# Mutating a nanobody against a DUF2283 protein

The target is a DUF2283 domain-containing protein from Methanosarcinales.

Target sequence: MRIKVDLESDALYFRISEDPIEESEEISKGLILDYDAKGKVIGIEILDVKGKFKIEDLTGLKLELPTIAKAEA

Starting nanobody, numbered sequentially along the chain: QVQLVESGGGLVQPGGSLRLSCVASGFTFSRTSDNWFRQAPGKEREFVAGVDSVFDTIYYADSVKGRFTVSRDDAKNTVYLQMNSLKPEDTGVYYCKRYVYGRRLILWGQGTQVTVSS

Backbone model:
């Protein structure tokens, strides 16, 4: 997954997969979902980032993953 | 009116090269995801190559890796597809597609024919 803060466009972008964007939907003001041809969400665009966040809160990322990475029943 | 126009297609022998251009007319957009697709007669349209200006990424279908190169020239509002070592299976109509981030705008070109035949 790729994450980009673009202060010039005042946007925060997520790219979940590198597949082509087939369709896009603004599900609420300044929140856009990007879809592949199968209808899976592959990207997220958040507009008006300066109005929604302190930029300092965007300088770090903590990814909390489960302990076991392989399938477990 | 914003539109994409492909050019550079033609007839070429196996092992030859062609360079496709996709020119966007109208407003200039700096934050785009640009893709090349192709469609052979009787087959579904398939992804060929893509370039993304937000993430600075380039990616290719396995069938064209090492032979095709995608690039963009923002000053000319143009995306290129350099096709080297062409094979008969590369024959088809090549389309460019552009997604404009933030605007949810999706643009398609009309296509350019590429024929690889001896």
């Amino acid at each position: 997954m790729r994450i980009k803060v673009d202060l010039e466009s005042d946007a925060l972008y997520f790219r979940i997969s590198e597949d082509p964007i087939e369709e896009s939907e603004e599900i609420s003001k300044g929140l856009i979902l990007d879809y592949d041809a199968k209808g899976k969400v592959i990207g997220i665009e958040i507009l008006d980032v300066k109005g929604k966040f302190k930029i300092e809160d965007l300088t770090g990322l903590k990814l909390e993953l489960p302990t076991i990475a392989k399938a477990e029943a | 009116q914003v539109q994409l126009v492909e050019s550079g297609g033609g007839l070429v022998q196996p092992g030859g090269s062609l360079r496709l251009s996709c020119v966007a007319s109208g407003f200039t957009f700096s934050r785009t995801s640009d893709n090349w697709f192709r469609q052979a007669p009787g087959k579904e349209r398939e992804f060929v190559a893509g370039v993304d200006s937000v993430f600075d990424t380039i990616y290719y279908a396995d069938s064209v890796k090492g032979r095709f190169t995608v690039s963009r020239d923002d000053a000319k509002n143009t995306v290129y597809l350099q096709m080297n070592s062409l094979k008969p299976e590369d024959t088809g109509v090549y389309y460019c597609k552009r997604y404009v981030y933030g605007r949810r705008l999706i643009l398609w070109g009309q296509g350019t024919q590429v024929t690889v035949s001896s």

Every structure and binding outcome here comes from computation, not measurement.

## Y101F and R104K

Problem: What happens when the binder's CDR3 loop takes two conservative mutations, Y101F and R104K?

Solution: Predicted binding is reduced. F101 keeps the tyrosine's contacts with target Y13, I21 and E45, but without a hydroxyl it loses the hydrogen bond to target R15. K104 gains a salt bridge to target E26 and leaves target S24. The missing hydroxyl is a plausible cause, though neither mutation is isolated. The starting design remains the running best.

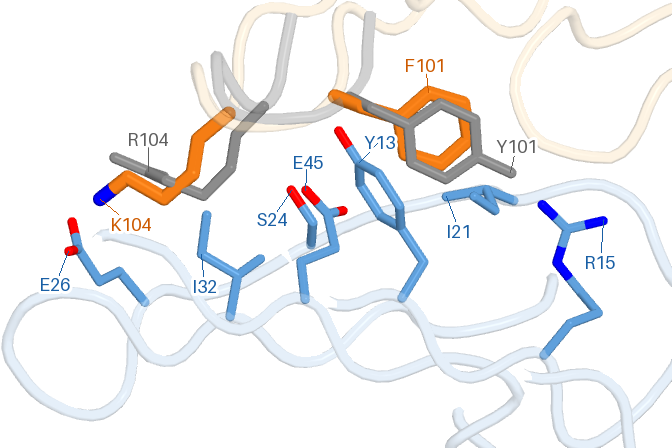
Y101F and R104K near target R15, S24 and E26, with old side chains gray, new ones orange and target residues blue. The close-ups each come from a single predicted structure, whose polar contacts are dashed; the text counts only contacts that most of the models share.

## R31N and R104H

Problem: How does the binder fare with two arginines replaced, through R31N in CDR1 and R104H in CDR3?

Solution: This variant is predicted to bind worse. Binder R31 forms salt bridges with target D6 and E8, whereas neutral N31 offers only hydrogen bonds, to target S9 and Y13. H104 no longer reaches target E25. That acidic pair may favor a positive charge at binder position 31.

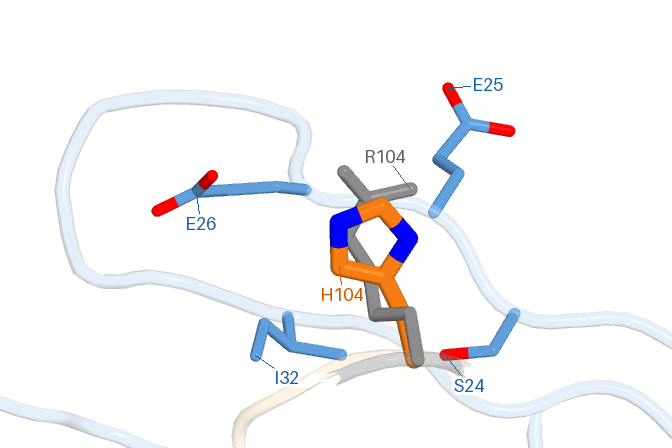
R104H beside target S24, E25, E26 and I32.

## Y59N, Y101I and R104I

Problem: What follows from Y59N in CDR2 together with Y101I and R104I in CDR3?

Solution: The combination is predicted to destabilize the complex greatly. N59 loses the tyrosine's hydrogen bonds to target R15 and the E18 backbone. I101 retains only target Y13, and I104 loses target E25. Removing both tyrosines probably costs too much surface contact and polar bonding at once.

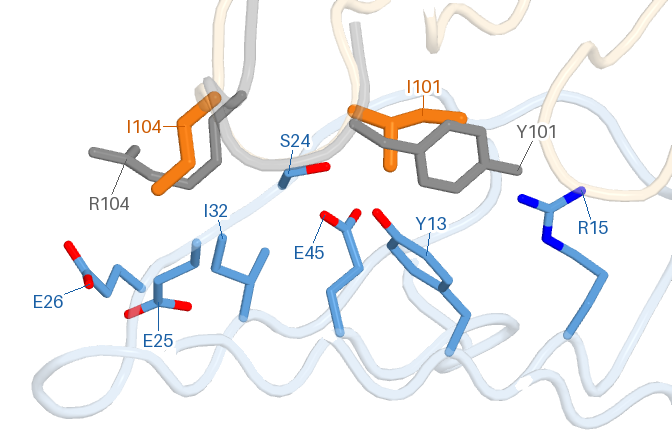
Y101I and R104I among target Y13, R15, E26 and I32.

## R31Y, V54I and Y101V

Problem: What if each loop changes, with R31Y in CDR1, V54I in CDR2 and Y101V in CDR3?

Solution: Predicted binding is sharply reduced, and the complex cannot be modelled reliably. In the running best, R31 pairs with target D6 and E8, V54 meets target K4 and Y13, and Y101 bonds to target R15. Losing the arginine's charge and the ring at position 101 could both matter, but the new contacts are unknown.

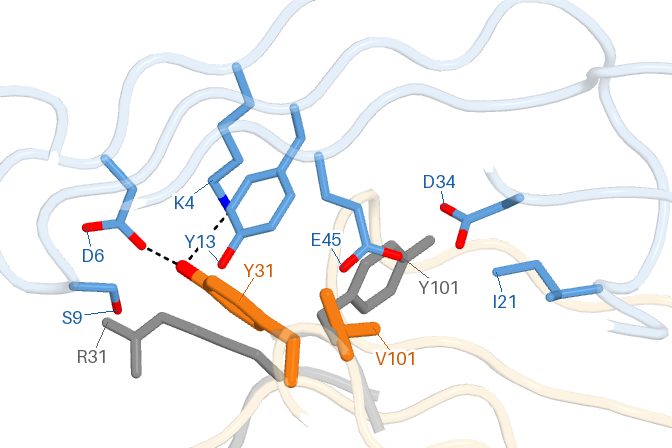
R31Y and Y101V with target D6, S9, Y13 and E45.

## Y99K and R104Y

Problem: How does CDR3 respond to rearranging a ring and a positive charge through Y99K and R104Y?

Solution: Predicted binding is essentially unchanged, so the running best stays. Binder Y99 hydrogen-bonds to target S24, D34 and E45, while K99 forms salt bridges with the two acids. Y104 lies against target E25, E26 and I32, much as arginine does. Charge pairing may substitute for the hydroxyl, although the mutations could also offset each other.

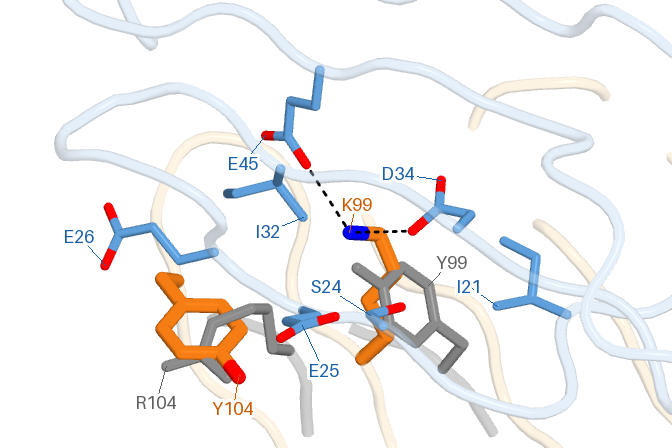
Y99K and R104Y near target S24, E26, D34 and E45.

## Y59F and G102Y

Problem: What is the effect of Y59F in CDR2 paired with G102Y in CDR3?

Solution: The pair is predicted to destabilize the complex. F59 loses the hydrogen bonds to target R15 and E18 and finds no lasting partner. Y102 keeps glycine's backbone bond to target E45 and adds contacts with target D6, S9, A11 and L47. However, binder R31 and V54 lose packing against target S9 and Y13 respectively, hinting that the new ring disturbs its neighbors.

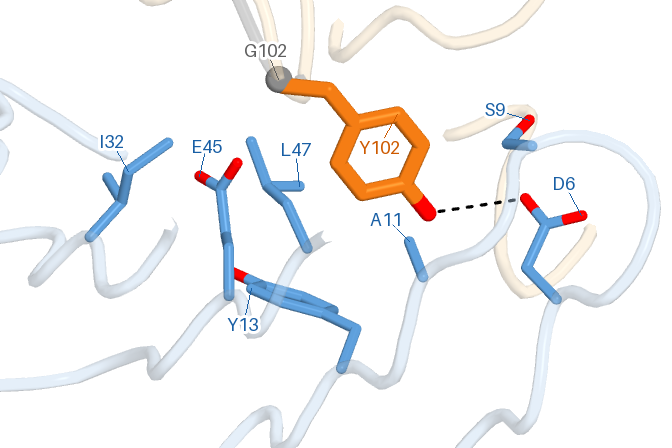
G102Y among target D6, S9, A11, E45 and L47.

## Y101Q and G102F

Problem: What if the aromatic ring moves one step along CDR3, through Y101Q and G102F?

Solution: The variant is predicted to bind much worse. Q101 hydrogen-bonds to target D34 and E45 but gives up target R15 and I21. F102 spreads across a target patch including A11, Y13 and L47, while binder R31 ends up near the like charge of target K4. A ring at position 102 apparently cannot replace what Y101 provides.

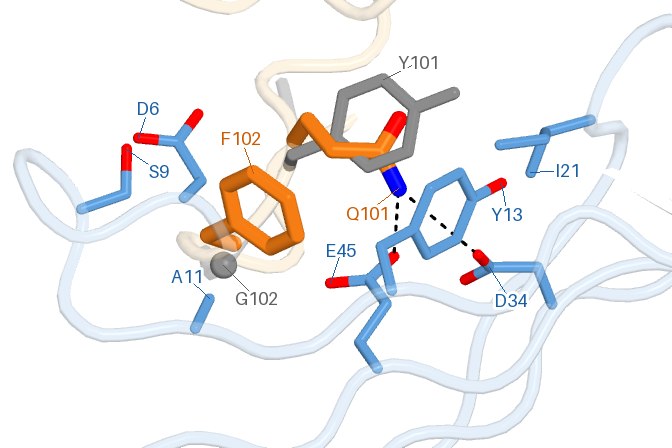
Y101Q and G102F beside target A11, Y13, D34 and E45.

## F55W and Y101K

Problem: How do a larger CDR2 ring, F55W, and a new CDR3 charge, Y101K, affect the complex?

Solution: They are predicted to destabilize it severely, leaving no trustworthy binding arrangement. Binder F55 normally nestles across two target strands, at R2 to K4 and Y13 to R15, where tryptophan may be too large. K101 would replace a hydrogen-bond partner of target R15 with a like charge. Either could be responsible.

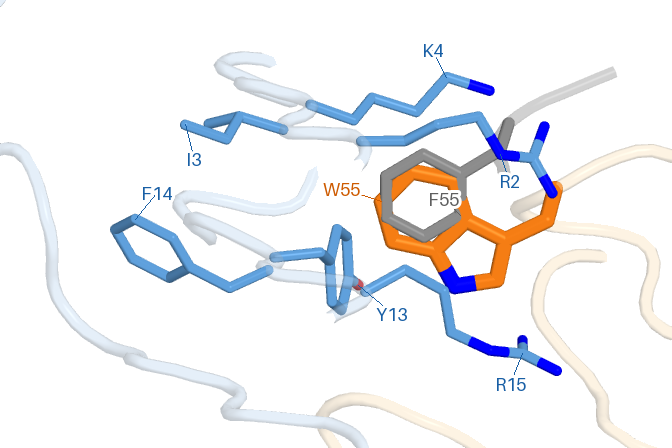
F55W with target R2, I3, K4, Y13, F14 and R15.

## D56W, R104Y and I106K

Problem: What comes of D56W in CDR2 alongside R104Y and I106K in CDR3?

Solution: Predicted binding falls steeply. Binder D56 only grazes target K4, and W56 makes no consistent contact. Y104 gains a hydrogen bond to target E26, and K106 a salt bridge to target E23. Elsewhere, binder F37 loses target P20 and binder F55 loses target F14. These mixed changes do not explain so large a drop.

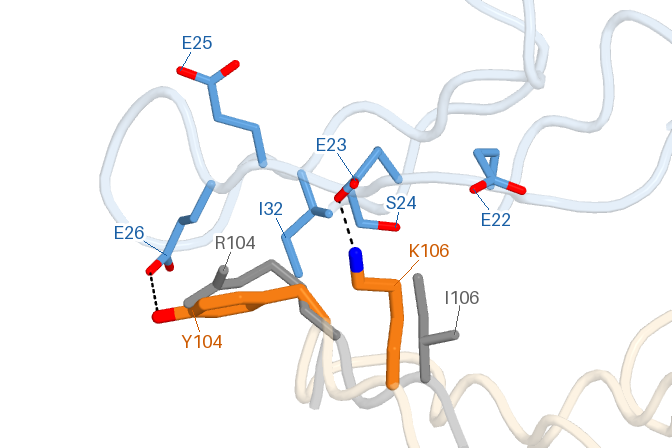
R104Y and I106K near target E22, E23, E26 and I32.

## Y101V and R104Y

Problem: What do Y101V and R104Y do together in CDR3?

Solution: This variant is predicted to bind far worse, and its placement on the target is uncertain. Valine has neither the reach nor the hydroxyl that Y101 uses to engage target R15. Since R104Y is tolerated alongside Y99K, Y101V is the likelier cause.

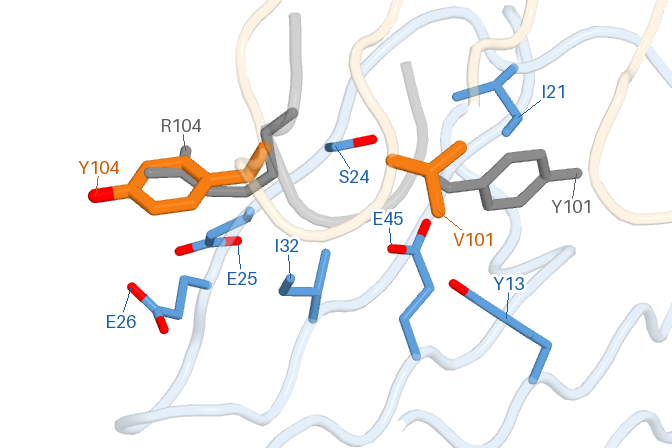
Y101V and R104Y with target Y13, I21, E26 and E45.

## D56S and Y59F

Problem: What happens when two CDR2 side chains are trimmed by D56S and Y59F?

Solution: Predicted binding is improved, and both mutations enter the running best. S56 gives up aspartate's faint contact with target K4. F59 rests against target E18 without the tyrosine's hydrogen bonds. The contacts do not explain the gain, and because Y59F also appears in the unfavorable pairing with G102Y, its own contribution is unclear.

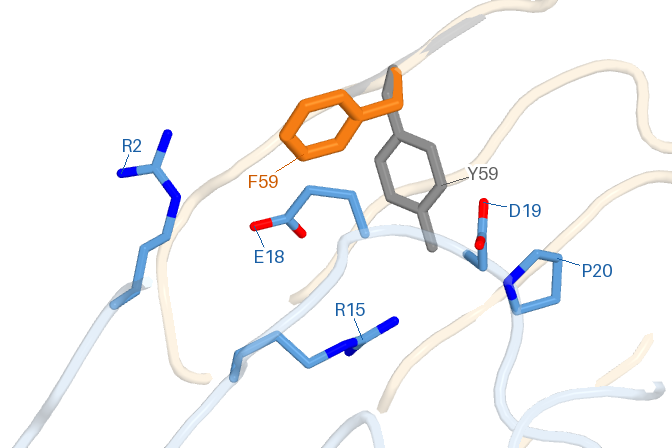
Y59F near target R15, E18, D19 and P20.

## T57F and R104S

Problem: How does the new running best respond to T57F in CDR2 and R104S in CDR3?

Solution: The pair is predicted to stabilize the complex and is carried forward. Binder T57 touches only target R2, whereas F57 also reaches target R15 and E18, whose long side chains offer a ring surface to lie on. S104 trades arginine's contacts with target E25, E26 and I32 for a hydrogen bond to target S24. The wider packing, the compact polar contact or both may help.

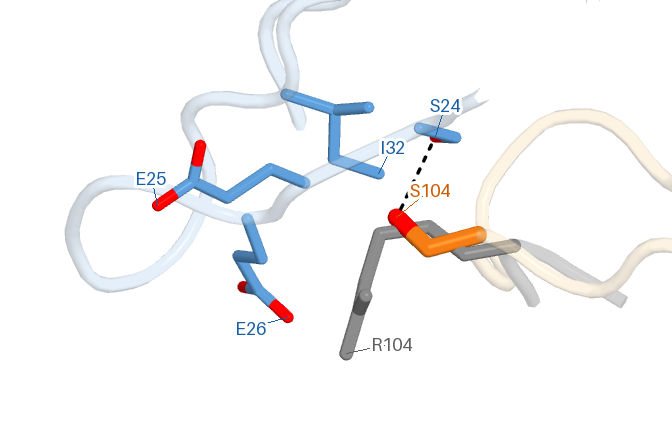
R104S beside target S24, E25, E26 and I32.

## S33T and F57P

Problem: What results from S33T in CDR1 combined with F57P in CDR2?

Solution: Predicted binding is greatly reduced. T33 loses serine's hydrogen bond to target R15 and merely brushes target I21. P57 keeps target R2 but lets go of R15 and E18, and proline may also strain the loop. Both mutations withdraw contacts from target R15, suggesting that this arginine is an important anchor.

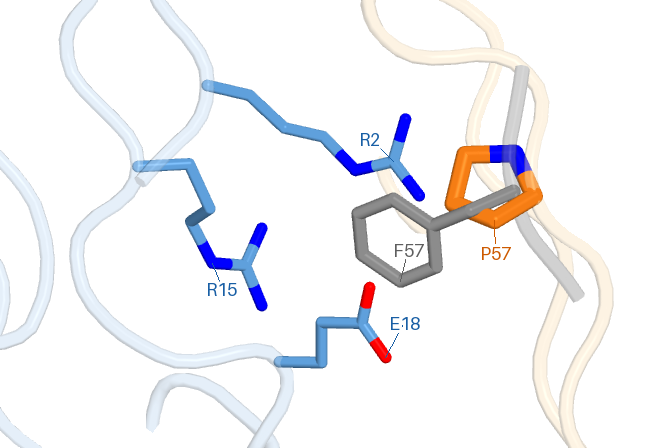
F57P with target R2, R15 and E18.

## F57Y and G102R

Problem: What changes when F57Y adds a hydroxyl to CDR2 and G102R adds a charge to CDR3?

Solution: The variant is predicted to bind about equally well and is not kept. Y57 stays against target R2 and E18 and now hydrogen-bonds to target R15. R102 preserves the backbone bond to target E45 while reaching target Y13, L47 and the S9 backbone. The cost of immobilizing a flexible, charged side chain may cancel these additions.

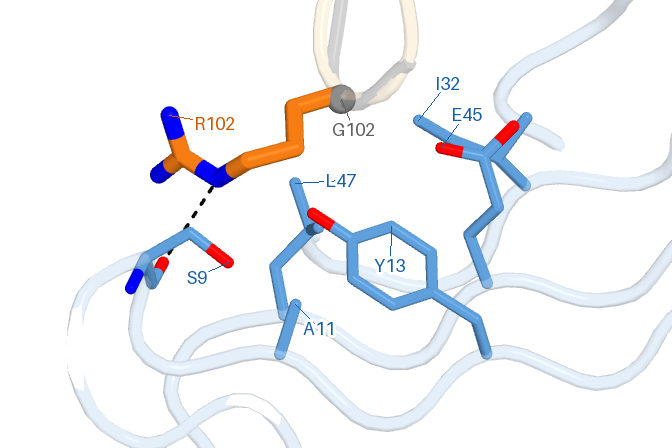
G102R among target S9, Y13, E45 and L47.

## F57V, S104T and I106T

Problem: How do the small branched side chains of F57V in CDR2 and S104T and I106T in CDR3 fare?

Solution: They are predicted to destabilize the complex. V57 contacts target R2 but not R15 or E18. T104 adds packing with target E25 and I32 but loses the hydrogen bond to target S24, and T106 leaves target E23. This undoes the contacts gained with F57 and S104, which probably contributes to the decline.

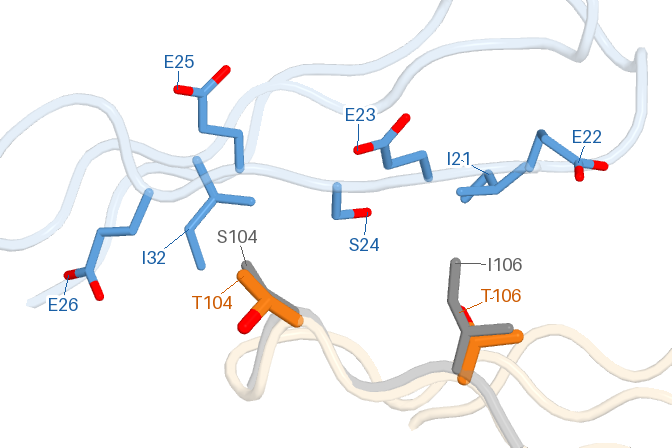
S104T and I106T near target E22, E23, S24 and I32.

## K97E, Y101W and G102V

Problem: What if CDR3 takes a charge reversal, K97E, and the added bulk of Y101W and G102V?

Solution: Much worse binding is predicted, with no dependable model of the complex. Binder K97 pairs with target E22, which a glutamate would be expected to repel. W101 and V102 could also crowd the region around target Y13 and E45. These possibilities cannot be separated.

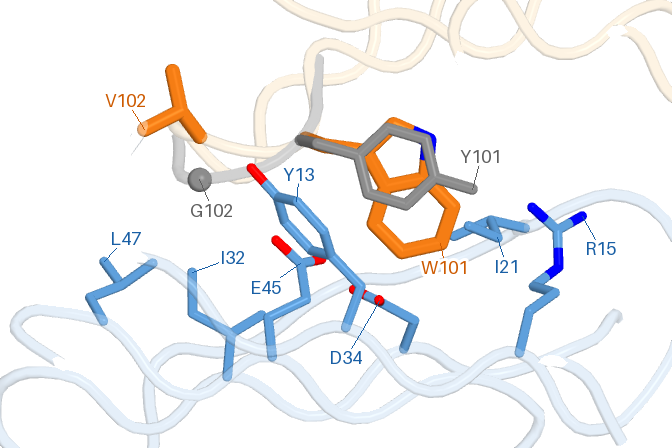
Y101W and G102V laid onto the running best's pose, near target Y13, R15 and E45.

## Y99R and Y101W

Problem: What is the outcome of replacing both CDR3 tyrosines through Y99R and Y101W?

Solution: Predicted binding drops substantially. R99 forms salt bridges with target D34 and E45 but loses target S24. W101 covers target Y13, I21 and E45 without bonding to target R15, and binder N35 and F37 lose target P20. Because lysine is tolerated at position 99 in an earlier variant, suspicion falls on Y101W, though arginine's bulk may contribute.

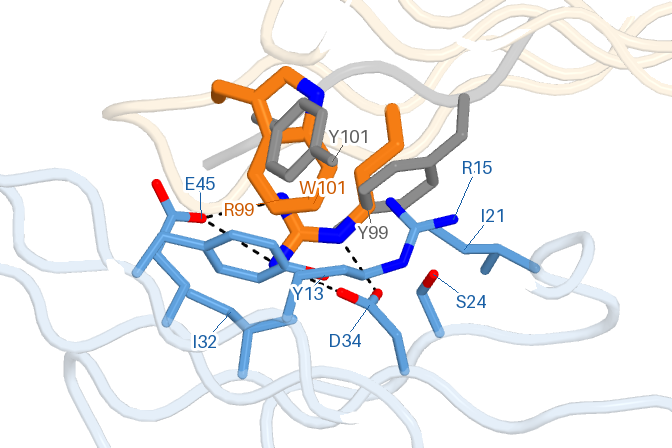
Y99R and Y101W among target Y13, R15, D34 and E45.

## S33E, I58T and G102Q

Problem: What do three polar replacements do, with S33E in CDR1, I58T in CDR2 and G102Q in CDR3?

Solution: This variant is predicted to bind better and becomes the running best. E33 turns serine's hydrogen bond with target R15 into a salt bridge and also bonds to the target I21 backbone. Q102 keeps the backbone bond to target E45, hydrogen-bonds to target S9 and Y13, and touches target L47. Position 58 has no regular partner before or after. The gains plausibly outweigh the lost salt bridge between binder K97 and target E22, though no single mutation can take the credit.

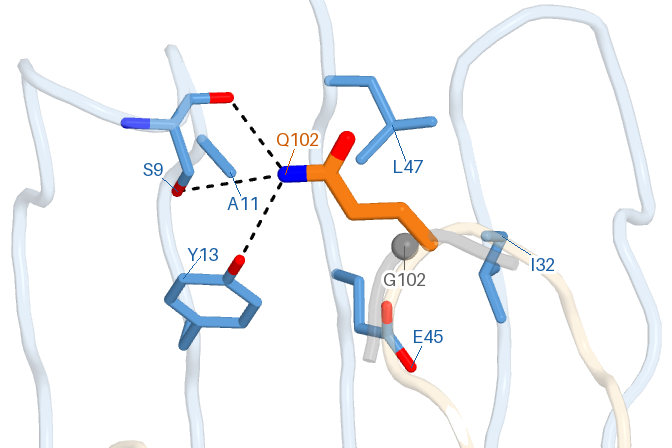
G102Q beside target S9, Y13, E45 and L47.

## S33E, D56S, T57F, I58T, Y59F, G102Q and R104S together

The best design overall carries these seven mutations. It is predicted to bind far better than the start, with a confidently modelled interface.

Final sequence: QVQLVESGGGLVQPGGSLRLSCVASGFTFSRTEDNWFRQAPGKEREFVAGVDSVFSFTFYADSVKGRFTVSRDDAKNTVYLQMNSLKPEDTGVYYCKRYVYQRSLILWGQGTQVTVSS

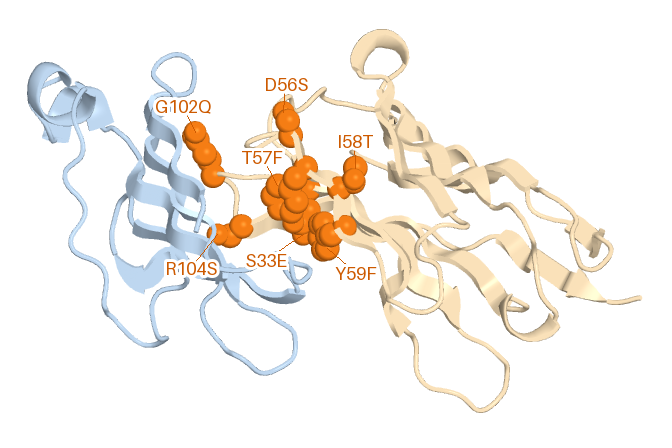
The whole final complex, with the target pale blue, the binder pale orange and side chains that differ from the start as orange spheres.

## What this target wants from a binder

The predictions favor surrounding target R15 with complementary chemistry: acids at binder positions 33 and 52, aromatic rings at 55 and 57, and tyrosine at 101. Mutations always come in groups here, so individual preferences are inferences, but every variant that replaces Y101 is predicted to bind worse.

Around that center, the models favor binder R31 facing target D6 and E8, and a hydrogen-bond donor such as Y99 facing target D34 and E45. Glutamine at 102 suits target S9 and Y13, and a small serine at 104 suits target S24. Binder F37, F47 and F59 supply a nonpolar surface for target P20.

The predictions argue against removing the charge at binder position 31, swapping the ring at 57 for proline or valine, or placing an aromatic ring at 102. They also give little reward for extra salt bridges along the target's acidic edge at E23 and E26, and favor additions that preserve the network around target R15.